The target is FMN-dependent NADH-azoreductase from Actinomycetes.

Target sequence: MSYLLHIDASSLGEASVSRQVAQSFRGEWKGAVVHRDLAVWPAPHLSAAGITARTIDPAERTPEQAKAMAVQDELIEEFLGADAYLFTVPMYNLTMPSAFKAWLDQIMVDGRTLSFDGPPPAAGRPAVLISARGGGYGPGAPKHGMDHLVPALEPSSVTRPCSASR

Starting binder sequence: SGIPEVEPGKLKMVLKDEKTGEDFDIIVLTPFLEFQEILIRAPEKHNFSKEDIEEFKEALKKFNKLDQ

Predicted starting complex, target first:
């Protein structure tokens, strides 16, 4: 058991209840914590080179493809190395923040974090999503955030690739 | 509303921050006893009502029985 991974997409400007509660959660965790604050350590947007690199033999990749794949590899290894997950995903305009989507696009990869023929590698690991909503939220928005994570986390998940599914 | 939703493999509950009036959503996918104890203690440190905290505890008990 190596660490709790906190993927933190909360905004930084104002005090946020979800960020404060997540901070308390990290403080209560008795093991190591990896805090990926996406405001400080963002994931780049997935590029065409990054998508193409997934299906090309490592020896045949262009320098651009190899560079994009190295980013995916680092984030996927961080994700798969965790024993538990905390996600702070506040809802903006009735959907997930763009910084969280960028991270999600980098890590949702068939044969790595996703599986067609059996449980994905992270299946069954504890996970919680925390969100805060102001006035004007739409129904189902927090559910939508978690639904995008399910293909990587559910036991016996046999699902479609997540990368373009929204 | 803020009524707990408890299904096999997923619990969703909304707590209200009494200081700001903001809704605070918690969605739990996989029960793990130490993880659940932390889920209870963290919100107890903040401005949620005792009634909401007790309802969350009861929802977690129901969730654990459904996933077992």
């Amino acid at each position: 058991m190596s660490y709790l991974l906190h993927i933190d997409a909360s905004s930084l400007g104002e005090a946020s209840v979800s960020r404060q509660v997540a901070q308390s959660f990290r403080g209560e965790w008795k093991g190591a914590v990896v805090h990926r604050d996406l405001a400080v350590w963002p994931a780049p947007h997935l590029s065409a080179a990054g998508i193409t690199a997934r299906t090309i033999d490592p020896a045949e990749r262009t320098p651009e493809q190899a560079k994009a794949m190295a980013v995916q590899d680092e984030l996927i290894e961080e994700f798969l190395g965790a024993d538990a997950y905390l996600f702070t995903v506040p809802m903006y305009n009735l959907t997930m923040p763009s910084a969280f989507k960028a991270w999600l696009d980098q890590i949702m990869v068939d044969g790595r974090t996703l599986s067609f023929d059996g449980p994905p590698p992270a299946a069954g690991r504890p996970a919680v999503l925390i969100s805060a909503r102001g006035g004007g939220y739409g129904p189902g928005a927090p559910k939508h955030g978690m639904d995008h994570l399910v293909p990587a986390l559910e036991p016996s998940s046999v699902t479609r690739p997540c990368s373009a599914s929204r | 509303s803020g009524i707990p939703e408890v299904e096999p493999g997923k619990l969703k509950m909304v707590l209200k921050d009494e200081k700001t009036g903001e809704d605070f959503d918690i969605i739990v996918l996989t029960p793990f006893l130490e993880f659940q104890e932390i889920l209870i203690r963290a919100p107890e440190k903040h401005n949620f009502s005792k009634e909401d905290i007790e309802e969350f505890k009861e929802a977690l008990k129901k969730f654990n029985k459904l996933d077992q």

All structures and effects on binding are a prediction model's presumably reasonable guesses, not measurements.

## Mutant 1

What happens when the binder's helix residue Arg41 changes to Lys?

Prediction: The substitution is harmless, and the starting binder remains the working design. Lys still rests against target Glu28 but loses Arg's salt bridge to it, suggesting that this charge pair contributes little.

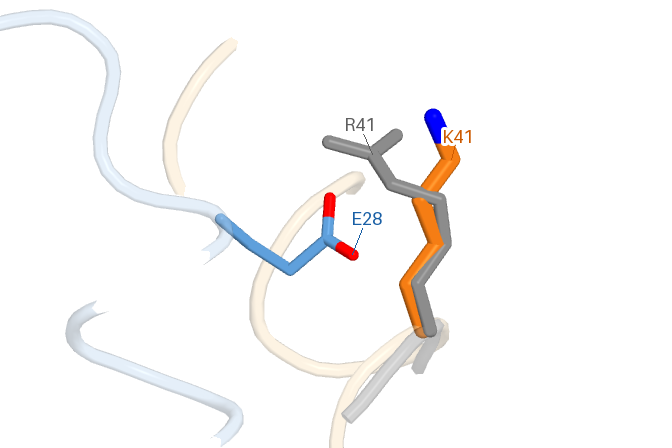
Arg41 to Lys beside target Glu28, with the old side chain gray, the new one orange and the target blue. Each close-up shows one of several predicted models, with close polar atoms joined by dashes; a bond that most other predictions lack is treated as absent in the text.

## Mutant 2

How does Phe35 to Trp, in the same helix, fare?

Prediction: It ranks higher and becomes the working design. Trp keeps contact with target Trp29, Ala84, Pro126 and Val128, trading Phe25 and Ala127 for Leu4. The larger ring may fill this hydrophobic patch better, enough to offset binder Lys12 now approaching the similarly charged target Arg133.

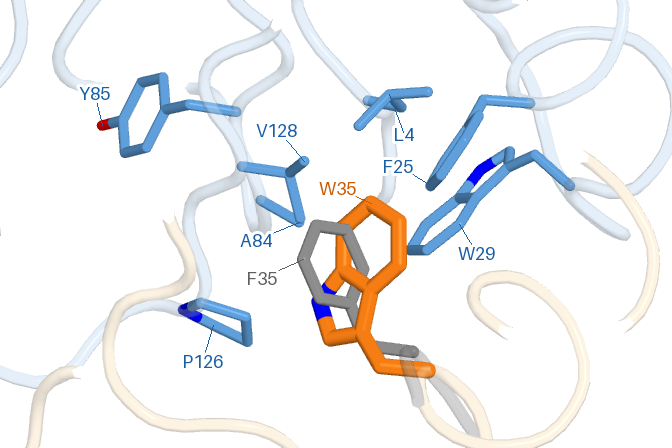
Phe35 to Trp among target Leu4, Phe25, Trp29, Pro126 and Val128.

## Mutant 3

What about Asp23 to Glu in the binder's third strand, with Leu39 to Lys in its helix?

Prediction: The pair is disfavored and dropped. Glu23 adds a salt bridge to target Arg133, but Lys39 gives up Leu's packing against target Phe25 and Val128 for a backbone hydrogen bond with Ser24, and the binder shifts. Putting a charge at a hydrophobic contact is the likelier cost.

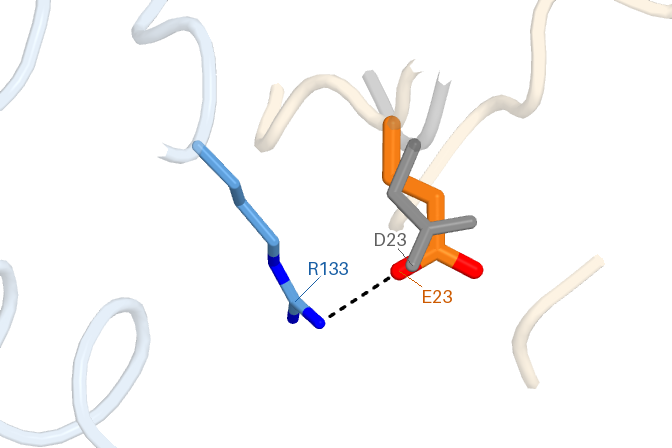
Asp23 to Glu beside target Arg133.

## Mutant 4

What does Phe24 to Trp do in the third strand?

Prediction: It is expected to impair binding, so Phe stays. Trp retains target Val17, Ser18, Val21 and Ile130 as partners and adds Ala132. These contacts do not explain the decline.

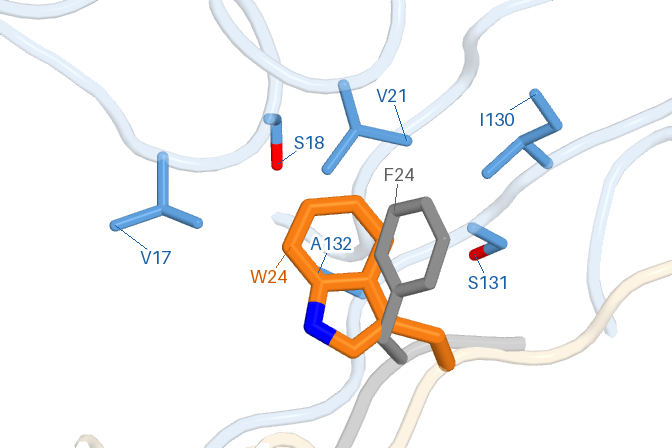
Phe24 to Trp among target Val17, Ser18, Val21, Ile130 and Ala132.

## Mutant 5

How does Leu29 to Met, in the third strand, combine with Leu39 to Glu?

Prediction: The mutant ranks lower and is set aside. Met29 keeps the backbone hydrogen bond to target Ala127 but exchanges Met146 and Leu153 for Val150. Glu39 loses target Phe25 and Val128, and the binder moves. Both charged replacements of Leu39 accompany a decline, suggesting a need for a hydrophobic side chain, though neither is tested alone.

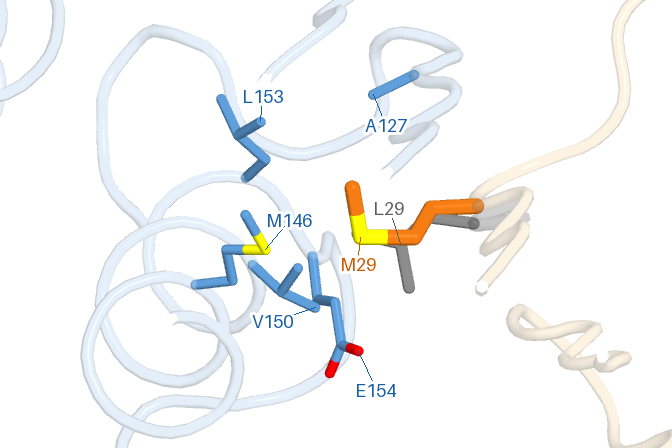
Leu29 to Met near target Ala127, Met146, Val150 and Leu153.

## Mutant 6

What follows from Asp17 to Trp in the binder's second strand?

Prediction: The calculation disfavors it, and Asp stays. Either side chain touches only target Val17, so the bulky ring gains no partner. The contacts give no clear reason for the loss.

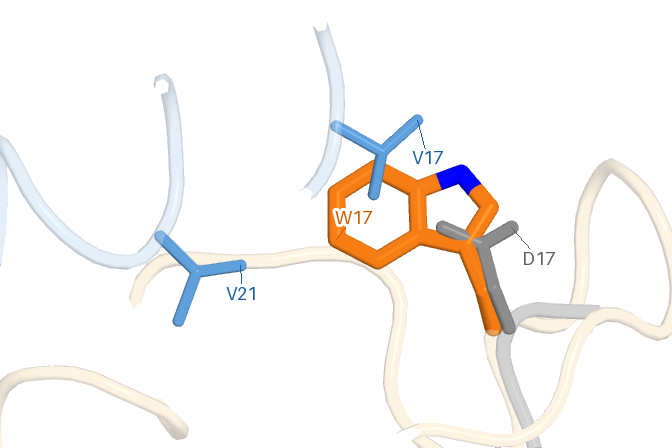
Asp17 to Trp near target Val17 and Val21.

## Mutant 7

What if Asp17 to Asn comes with Phe24 to Tyr?

Prediction: Together they are predicted to improve binding, and both enter the working design. Asn17 sheds a charge while staying against target Val17. Tyr24 keeps target Val17 and gains Ala132, losing Ser18, Val21 and Ile130. A neutral amide may suit the nonpolar valine, or the more polar ring may suit its new placement; their shares cannot be separated.

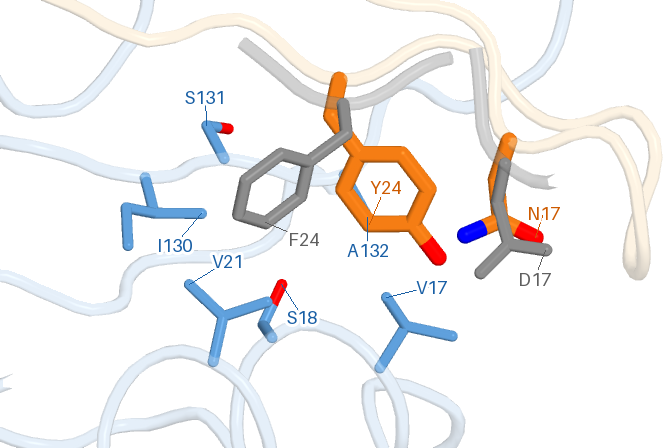
Asp17 to Asn and Phe24 to Tyr near target Val17, Ser18, Val21, Ile130 and Ala132.

## Mutant 8

Does Pro43 to Leu, in the helix, make a difference?

Prediction: It is helpful and is carried forward. Pro has no consistent target partner, and Leu only grazes target Val21. With so little new contact, the gain may come from the helix itself, where Leu restores a backbone hydrogen bond donor that Pro lacks.

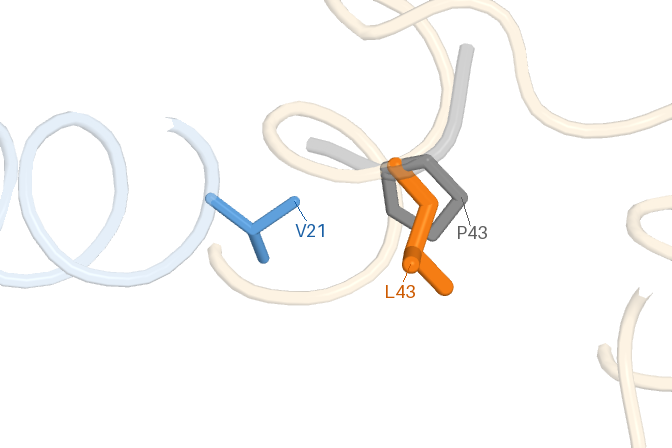
Pro43 to Leu near target Val21.

## Mutant 9

How do the helix substitutions Ile38 to Val and Leu43 to Gly fare together?

Prediction: They rank lower, and neither is kept. Val38 still meets target Phe25 and Glu28 but no longer reaches Trp29, while Gly43 loses the light touch on target Val21. Reduced packing and glycine's tendency to loosen helices could both contribute.

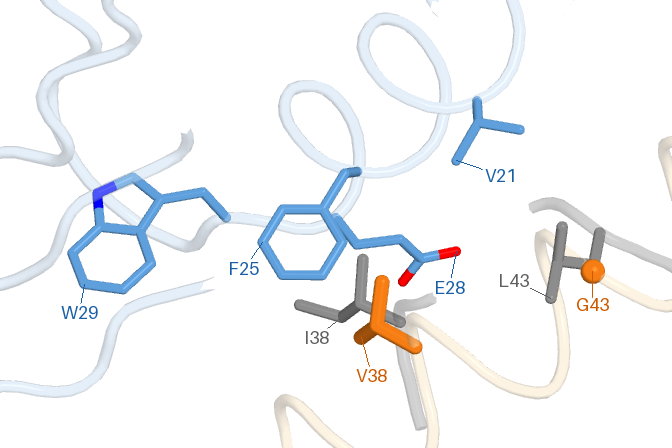
Ile38 to Val and Leu43 to Gly near target Val21, Phe25, Glu28 and Trp29.

## Mutant 10

What happens when Asp23 to Glu is paired with the loop substitution Thr30 to Gly?

Prediction: The ranking hardly moves, and the working design stands. Glu23 preserves the backbone hydrogen bond to target Arg133, which needs no particular side chain. Gly30 gives up Thr's contact with target Gly124 and just brushes Pro126.

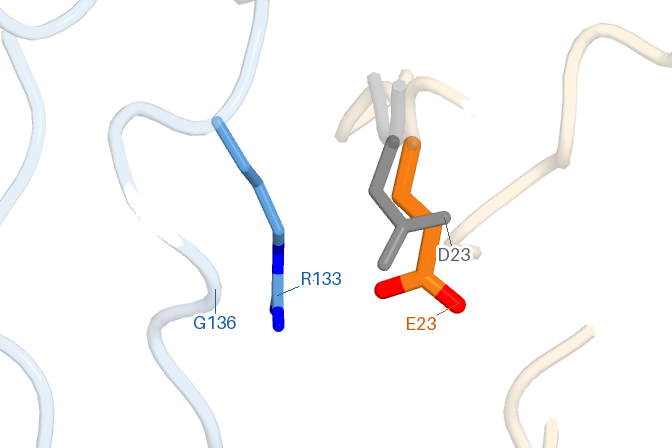
Asp23 to Glu near target Arg133 and Gly136.

## Mutant 11

What about Ile27 to Arg in the third strand, with Leu43 to Ala?

Prediction: The combination is harmful and is dropped. Arg27 keeps the backbone bond and packing with target Leu129 and forms a salt bridge to Asp147, but loses His144 and Met146. Ala43 falls short of target Val21. The new charge pair apparently cannot repay the lost packing.

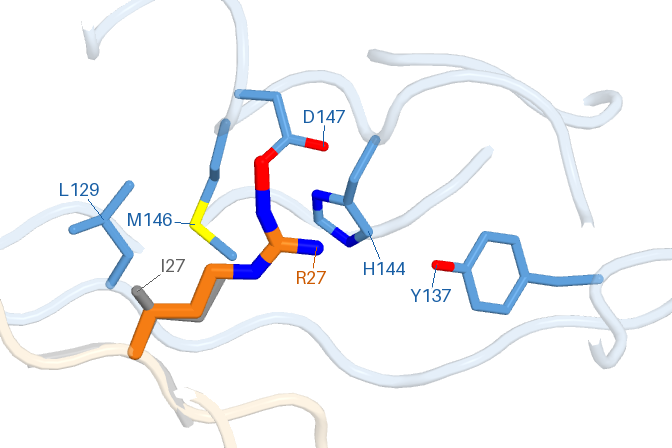
Ile27 to Arg among target Leu129, His144, Met146 and Asp147.

## Mutant 12

How does Lys45 to Ile, in the helix, affect the design?

Prediction: It ranks about the same, so Lys stays. The salt bridge to target Glu28 disappears, and Ile finds no lasting partner. This bridge seems dispensable, perhaps because binder Arg41 also pairs with that glutamate.

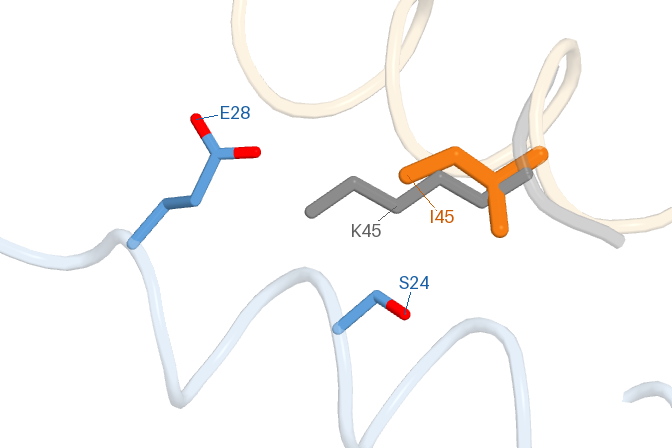
Lys45 to Ile near target Ser24 and Glu28.

## Mutant 13

What does Tyr24 to Arg do?

Prediction: It is expected to impair binding, and Tyr is retained. Arg touches target Val17 and hydrogen bonds to Ser18 but loses Ala132. The binder shifts, and its Ile27 parts from target Met146. A flexible, charged chain may seat this strand less well than a ring.

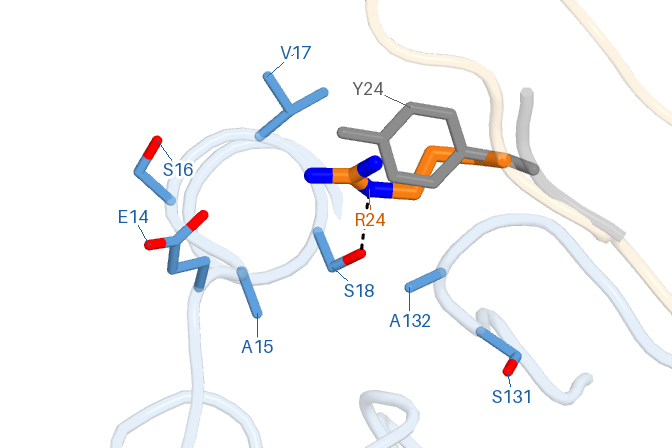
Tyr24 to Arg near target Val17, Ser18 and Ala132.

## Mutant 14

What results from Asp25 to Ala in the third strand, with Leu43 to His?

Prediction: The mutant ranks far lower and is discarded. In the working design, Asp25 bonds to the backbone of target Ser131, lies against Arg133 and His144, and forms a salt bridge with Arg133. Ala cannot make that bridge, a plausible cause, though His43 may also matter. The binder can no longer be placed reliably, so its new contacts are unknown.

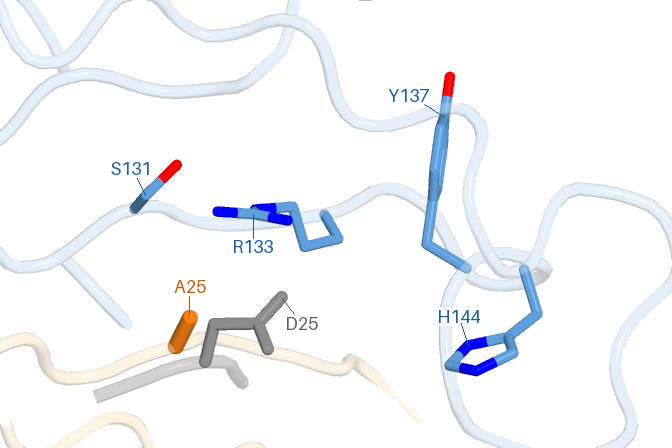
Asp25 to Ala with target Ser131, Arg133 and His144.

## Mutant 15

How do Asp23 to Ser and Leu29 to Tyr fare together?

Prediction: They are harmless but are not adopted. The backbone hydrogen bonds to target Arg133 and Ala127 survive. Tyr29 loses packing with target Met146 and Leu153 but adds a hydrogen bond to Glu154, possibly an even trade.

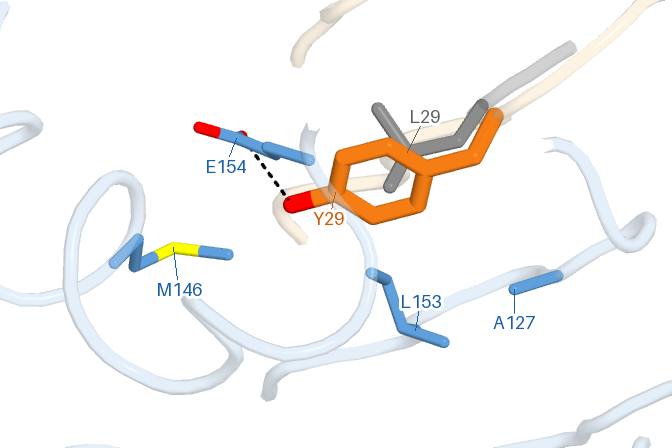
Leu29 to Tyr among target Ala127, Met146, Leu153 and Glu154.

## Mutant 16

What if the third strand carries Tyr24 to Ala and Val28 to Phe?

Prediction: The calculation strongly disfavors the pair, and neither is kept. Phe28 makes fuller contact with target Val128, but Ala24 loses target Val17 and only skims Ser131 and Ala132. Binder Asp25 also loses its salt bridge to target Arg133, and binder Ile27 its contact with target Met146. Removing one ring, adding the other, or both may unseat the strand.

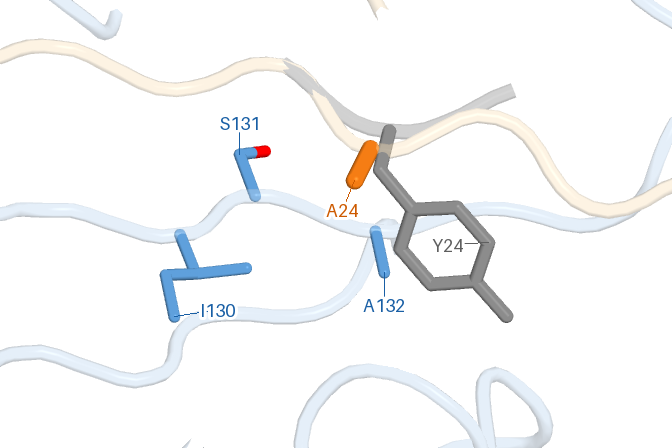
Tyr24 to Ala near target Ile130, Ser131 and Ala132, with the old binder overlaid on the new pose.

## Mutant 17

Does Arg41 to His matter?

Prediction: Modelled binding is about unchanged, so Arg stays. His remains against target Glu28, with a hydrogen bond replacing the salt bridge. As with Lys here, the exact polar interaction seems unimportant.

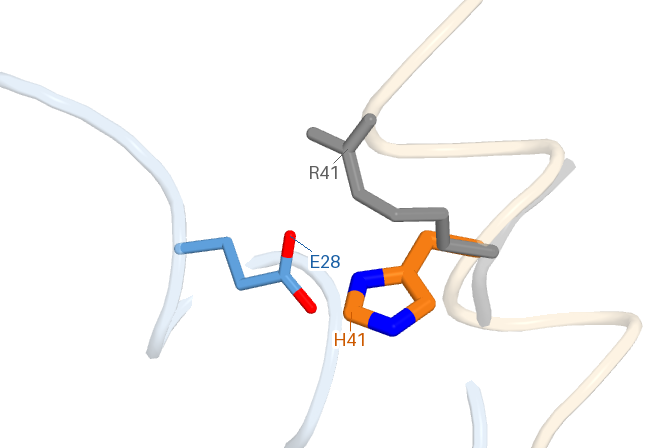
Arg41 to His beside target Glu28.

## Mutant 18

How does Thr30 to Gly combine with Trp35 to Met?

Prediction: The pair is favored and joins the working design. Gly30 loses target Gly124. Met35 keeps Trp's current target partners, Phe25, Trp29, Ala84 and Pro126, and adds Ala127 and Val128, while binder Phe32 gains target Trp29. Flexible Met may fit this patch better than either ring. Gly30 also appears in the neutral mutant 10, which points toward Met without isolating it.

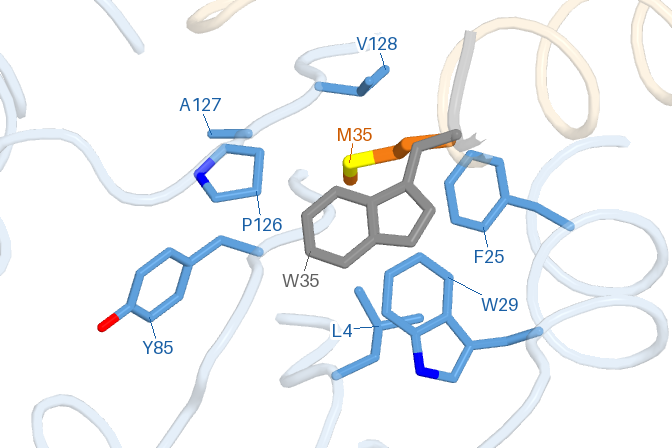
Trp35 to Met among target Phe25, Trp29, Pro126, Ala127 and Val128.

## Mutant 19

What about Ile27 to Val, with Phe32 to Glu in the loop?

Prediction: The mutant ranks about level with the working design, which stays. Val27 keeps target Leu129 and Met146 and adds His144, so a smaller branched side chain seems adequate. Glu32 loses target Trp29 but still touches Pro126.

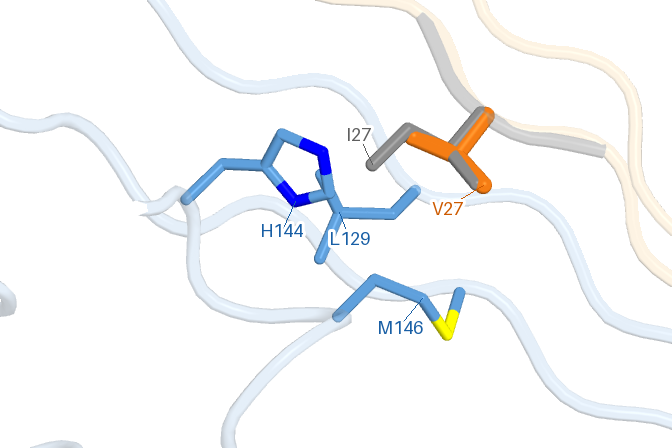
Ile27 to Val among target Leu129, His144 and Met146.

## What this target wants

The best design overall is mutant 18, which ranks far above the start. It carries Asp17 to Asn, Phe24 to Tyr, Thr30 to Gly, Phe35 to Met and Pro43 to Leu.

Final sequence: SGIPEVEPGKLKMVLKNEKTGEDYDIIVLGPFLEMQEILIRALEKHNFSKEDIEEFKEALKKFNKLDQ

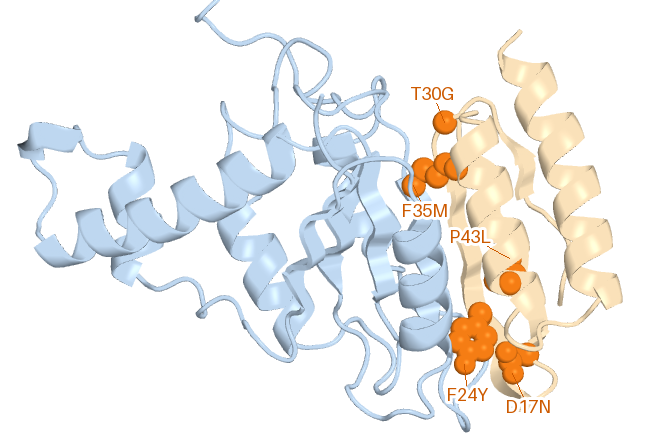
The final complex, with the target pale blue, the binder pale orange and side chains that differ from the start as orange spheres.

The predictions favor a binder strand whose positions 23, 25, 27 and 29 pair backbone to backbone with target Arg133, Ser131, Leu129 and Ala127. Along it, they appear to prefer Asp at 25, opposite target Arg133, a branched hydrophobic residue at 27, and a single aromatic ring at 24. The best design combines Tyr24 with Asn17, both against target Val17.

In the binder's helix, they favor hydrophobic side chains over the target patch around Phe25, Trp29 and Val128: Met at 35, Ile at 38 and Leu at 39. Leu is also preferred to Pro at 43. Binder positions 23, 32, 41 and 45 look tolerant, and either salt bridge to target Glu28 can go individually.

The calculations argue against Trp at binder position 17 and Trp or Arg at 24. On the less certain evidence of paired substitutions, they also favor avoiding charge at 27 or 39, Ala at 24 or 25, and smaller side chains at 38 or 43.